A lysine on a helix of 5-carboxymethyl-2-hydroxymuconate isomerase, from Burkholderiales, offered a binder two kinds of chemistry: a long hydrocarbon stem to rest against and a charged tip to pair with. The nanobody described here began by using both. All the structures and binding effects that follow came from a structure prediction model, and none from a laboratory experiment.

The target sequence: MPHFILHHSANLNELHVGRCLTAVNAALAASGHFEEIDIKSRAFQAEQFLVGVEARGRAFVAGTLSVLTGRSDDTRREMGAIALKALVSAIAPTSELHIQVSVEVVEIQRETYAKAVIAG

The starting nanobody: QVQLVESGGGLVQAGGSLRLSCAASGFTFRIAAMAWFRRAPGKEREFVAAIGWRDGSTYYADSVKGRFTISRDHAKNTVSLQMNSLRPEDTAVYYCAAQNVYVTLPDFEILYDYWGQGTRVTVSA

Backbone model:
């Protein structure tokens, strides 16, 4: 743990997903809250999407950061803010789209989380 | 590169007022938000107030809400902190800070890319 999942609208032709994941992972690693090698991220494109009721000129980039229970509210707020800043910094500004960027931090129960390492 | 210079600190009696100012220079087009933090003797630096540079949204620490007002002047590239009803607990070095990327939770100092040298505020009983 943690896991970072990025969902984004399909109309972001200039979005560098690899850069986004790299920036988020690097910022989370630098925060001191996680072991670097444990940070796992992935991205999904929403082929069909809508923002509000208007079909044009709107986009989203939505991150979900999953962390184990046992961290304070303040620590989770900080993690979300760090991830969001990194994500926004990796997205090129544009005058053609209104892009909403968000990060949600969710908890996974520590007592039921199972993990193994298969060494190479 | 952004440079921040604070001014307006000094000695004031409890119940009094001070106005701090922070002038930004250099690559100021990169500024998305500005904030004030403070460090009391023997304590860690803590958030005081922030303002979104473009949208004017303001945020305050609970300990200063209702007493302090943050404002911005785009023409002068300054942010100000009006401090009213000052208490001895407000005694600290006050730091101006700026971030390149504005997030809605602006109270963590790790989010700030540029910092001033600080201005001292002493509130006597």

Residues are numbered sequentially along each chain, without an antibody numbering scheme. The lysine was target K85, and the nanobody met its helix through the CDR3 loop. Binder V101, V103, F108, I110 and L111 lay along the stretch from target R77 to S89, while binder D107 and D113 formed salt bridges with R77 and K85, respectively. Each variant was built on the best design so far and compared with it.

## Variant 1: F108G

Binder F108, whose ring rested against target R77, E78 and A81, became glycine. The predicted effect was strongly negative, and the mutation was dropped. No reliable binding pose emerged, probably because glycine left nothing to cover the small alanine and the stems of its charged neighbors.

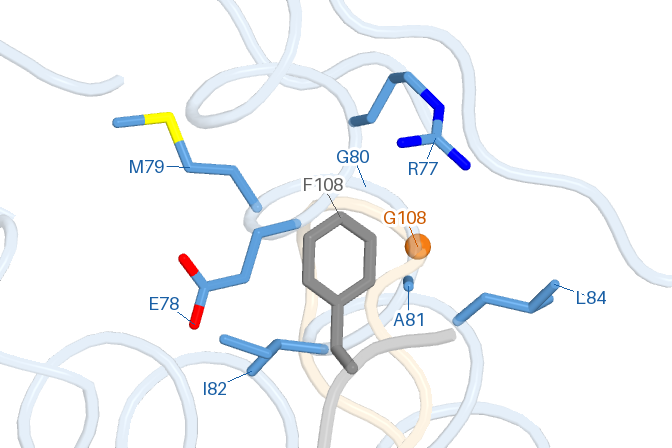
F108G overlaid on the earlier pose, with the old side chain in gray, the new residue in orange and target residues, including R77, E78 and A81, in blue. Throughout, dashed lines are the polar contacts of just the one model drawn; some don't hold up in repeat predictions, and the text doesn't count them.

## Variant 2: L105R

Arginine replaced binder L105, which only grazed target R77 and A81. This variant ranked far worse than the starting design and could not be placed confidently on the target. A positive charge so near R77 may have been repelled.

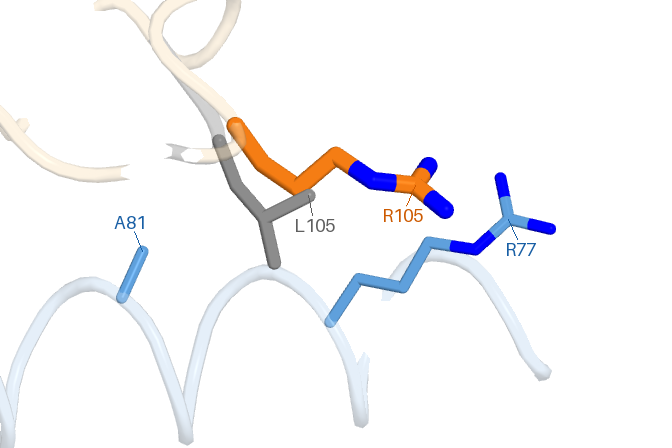
L105R beside target R77 and A81.

## Variant 3: L111Y

Binder L111 sat against target A81, I82 and K85, with a backbone hydrogen bond to the lysine. Changing it to tyrosine was predicted to impair binding severely, so leucine stayed. There was no dependable pose to inspect, but burying a hydroxyl against this largely nonpolar patch could have been costly.

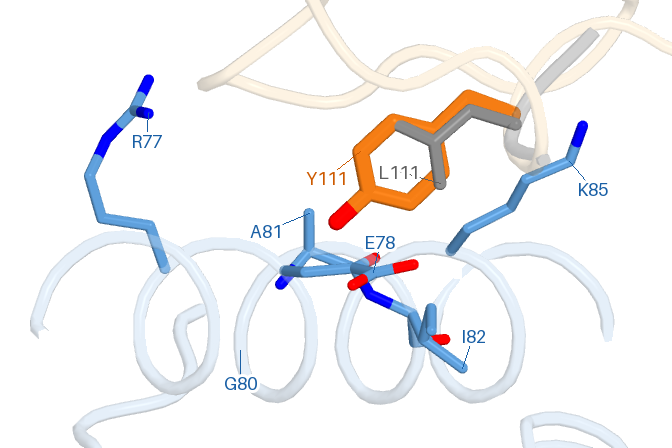
L111Y overlaid on the earlier pose, near target A81, I82 and K85.

## Variant 4: L111F

The same leucine, still against target A81, I82 and K85, was next changed to phenylalanine. This was predicted to improve binding, and the variant became the best design so far.

The pose shifted, with F111 contacting target A81, L84 and K85 and binder I110 gaining contacts with A81 and K85. A flat, nonpolar ring seemed to suit this surface. Tyrosine differs only by its hydroxyl, which pointed to that group's polarity or bulk as the earlier problem.

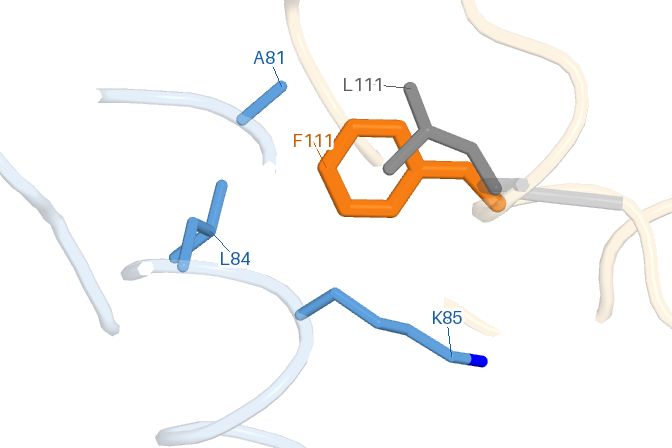
L111F with target A81, L84 and K85, the old binder overlaid on the new pose.

## Variant 5: F111N

Asparagine took the place of binder F111 and its ring against target A81, L84 and K85. The variant ranked far worse, and its pose was uncertain. A short, polar amide was probably a poor substitute for a broad hydrophobic surface.

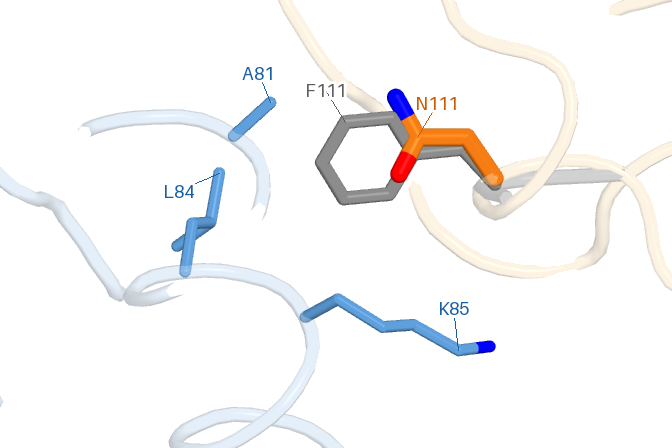
F111N overlaid on the earlier pose, with target A81, L84 and K85.

## Variant 6: F108E

Binder F108, lying across target R77, E78 and A81, was mutated to glutamate. Predicted binding diminished sharply, and no convincing complex formed. Glutamate could in principle have paired with R77, but E78 was also close. As with glycine, losing the ring was the simplest explanation.

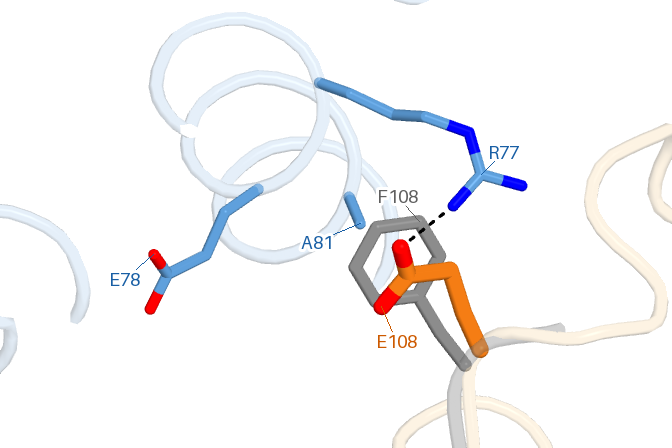
F108E beside target R77, E78 and A81.

## Variant 7: F111W

Tryptophan was tried at binder F111, which touched target A81, L84 and K85. The predicted effect was strongly negative, so phenylalanine remained. The nanobody had no reliable placement, and together with the tyrosine result this suggested little room for anything larger than a plain phenyl ring.

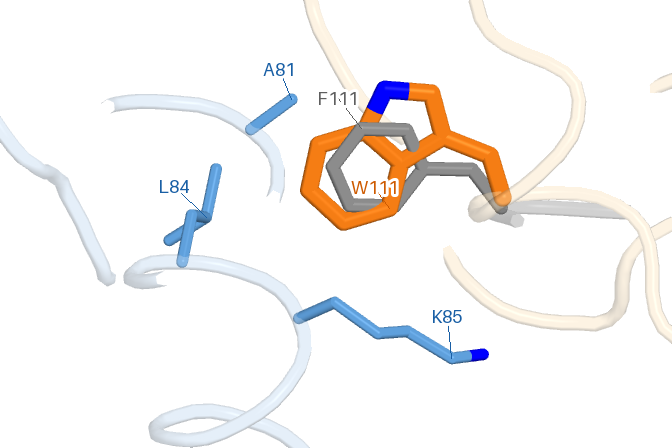
F111W beside target A81, L84 and K85.

## Variant 8: L105G and I110L

Binder L105, now resting on target A81, became glycine, and binder I110 became leucine. The isoleucine had contacted target A81, I82 and K85, with a backbone hydrogen bond to K85. Together the mutations ranked far worse, and neither was kept.

No trustworthy pose emerged. Glycine may have loosened the loop, or leucine's different branching may have fitted poorly, but the two effects could not be separated.

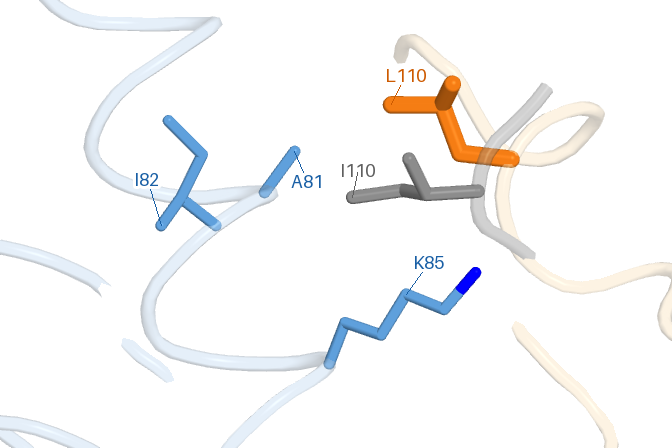
I110L beside target A81, I82 and K85.

## Variant 9: L105Q

Binder L105, in contact with target A81, was changed on its own to glutamine. The mutation was predicted to boost binding and was carried forward.

Q105 only brushed target R77, so the contacts did not explain the gain. A neutral, polar side chain may have suited the edge of the interface, without the positive charge that arginine had brought.

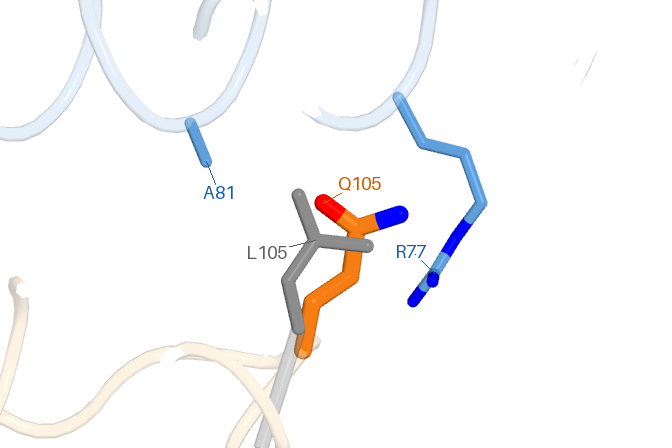
L105Q beside target R77 and A81.

## Variant 10: N100R and V101W

Binder N100, which had no consistent target contact, became arginine, while binder V101, which touched target V88, became tryptophan. The predicted effect was positive, and both mutations joined the best design so far.

W101 kept the contact with V88 and also reached target P93, which R100 grazed. The larger ring plausibly covered more nonpolar surface, although neither mutation was tested alone and so neither could take the credit.

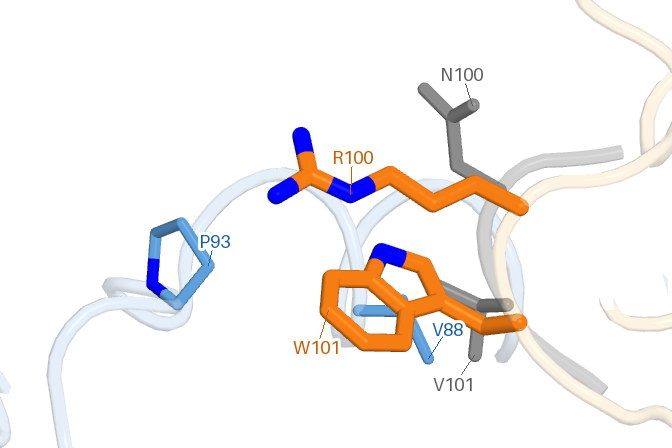
V101W and N100R with target V88 and P93.

## Variant 11: F111Q

Glutamine replaced binder F111 over target A81, L84 and K85. This was predicted to impair binding greatly, and the pose became unreliable. Glutamine is longer than asparagine but similarly polar, which strengthened the inference that this position needed a hydrophobic side chain.

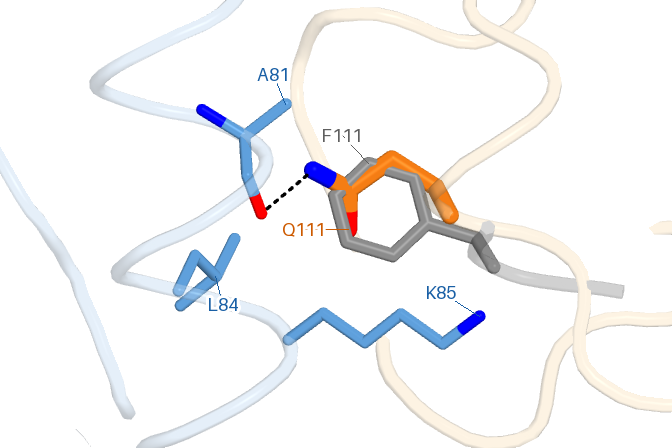
F111Q beside target A81, L84 and K85.

## Variant 12: I110V

Binder I110, nestled against target A81, I82 and K85, was shortened by one carbon to valine. The variant ranked far worse and was set aside.

V110 still met A81 and K85 but no longer reached I82, and binder W101 lost its contact with target P93. Isoleucine's extra reach probably helped seat the loop on the helix.

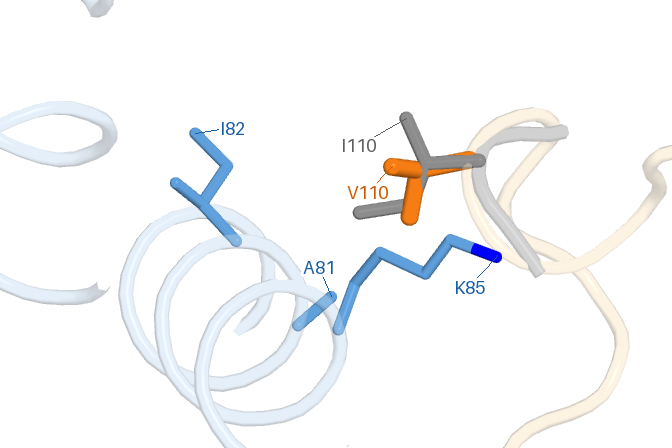
I110V beside target A81, I82 and K85.

## Variant 13: R100D and Q105G

Binder R100 became aspartate and binder Q105 became glycine. They had made only glancing contact with target P93 and R77, respectively. The pair was predicted to diminish binding greatly, so both were discarded.

The variant had no clear pose, a result that the loss of such light contacts did not explain. Charge reversal, added loop flexibility or both may have been responsible.

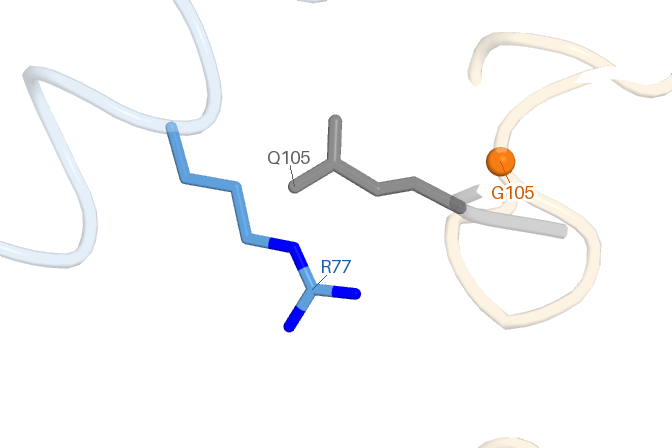
Q105G beside target R77.

## Variant 14: I110Y

Tyrosine was placed at binder I110, which lay against target A81, I82 and K85. The predicted effect was strongly negative, and isoleucine stayed.

Y110 touched the same residues and made a backbone hydrogen bond to K85, while binder Y102 gained contacts with target L84 and K85. These contacts did not account for the drop, though the bulkier ring may have strained the loop.

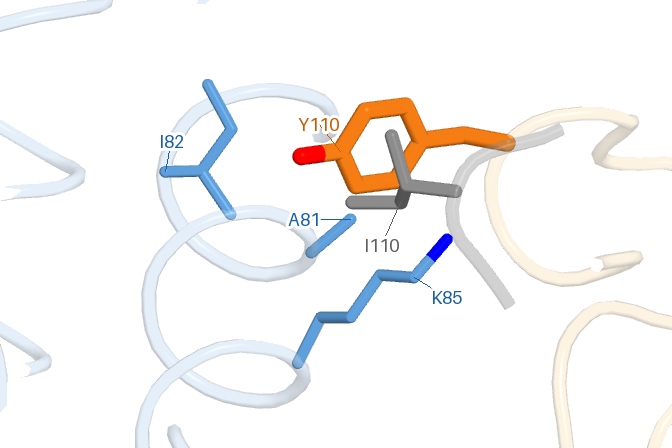
I110Y beside target A81, I82 and K85.

## Variant 15: Q99G

Binder Q99, which made no lasting contact with the target, was changed to glycine. The variant ranked better, and the mutation was kept.

G99 had no steady contact either, but binder W101 gave up target P93 and gained K85 and S89. The benefit was probably indirect, with glycine letting the loop settle its tryptophan against the helix.

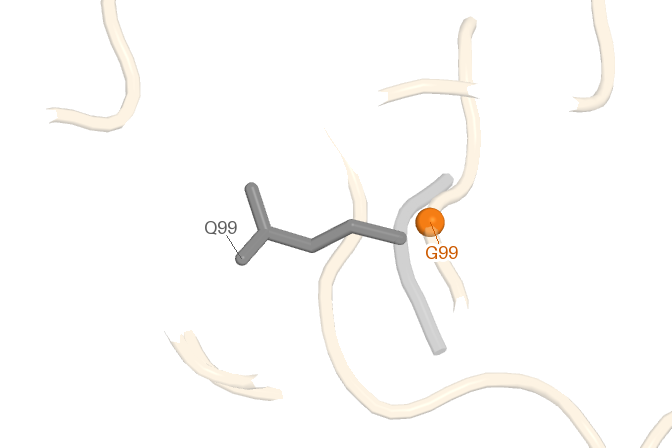
Q99G, with no target residue near enough to be drawn.

## What this target wants

The best design overall was variant 15, carrying Q99G, N100R, V101W, L105Q and L111F. It ranked far better than the starting nanobody, and its interface was predicted with confidence.

The final sequence: QVQLVESGGGLVQAGGSLRLSCAASGFTFRIAAMAWFRRAPGKEREFVAAIGWRDGSTYYADSVKGRFTISRDHAKNTVSLQMNSLRPEDTAVYYCAAGRWYVTQPDFEIFYDYWGQGTRVTVSA

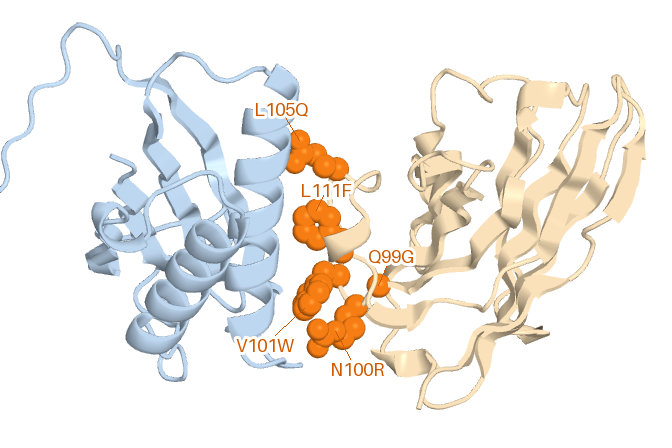
The final complex, with the target in pale blue, the binder in pale orange and side chains that differ from the start as orange spheres.

The predictions favored a hydrophobic strip of CDR3 laid along the target helix. Binder F108 covered target R77, E78 and A81, I110 reached A81, I82 and K85, and F111 lay on A81, L84 and K85. Binder W101, introduced together with R100, extended the strip over target K85, V88 and S89. The salt bridges from binder D107 to target R77 and from binder D113 to target K85 were present at both start and finish, though neither aspartate was ever varied.

Shape seemed to matter as much as hydrophobicity. Among the residues tried, the predictions preferred phenylalanine at binder positions 108 and 111 and isoleucine at 110, supported by a neutral glutamine at 105 and a glycine at 99. They disfavored removing the ring at 108, putting a polar or larger side chain at 111, shrinking or enlarging 110, and placing arginine at 105 near target R77. Glycine at 105, leucine at 110 and aspartate at 100 appeared only in pairs that ranked far worse, so their individual effects remained unknown.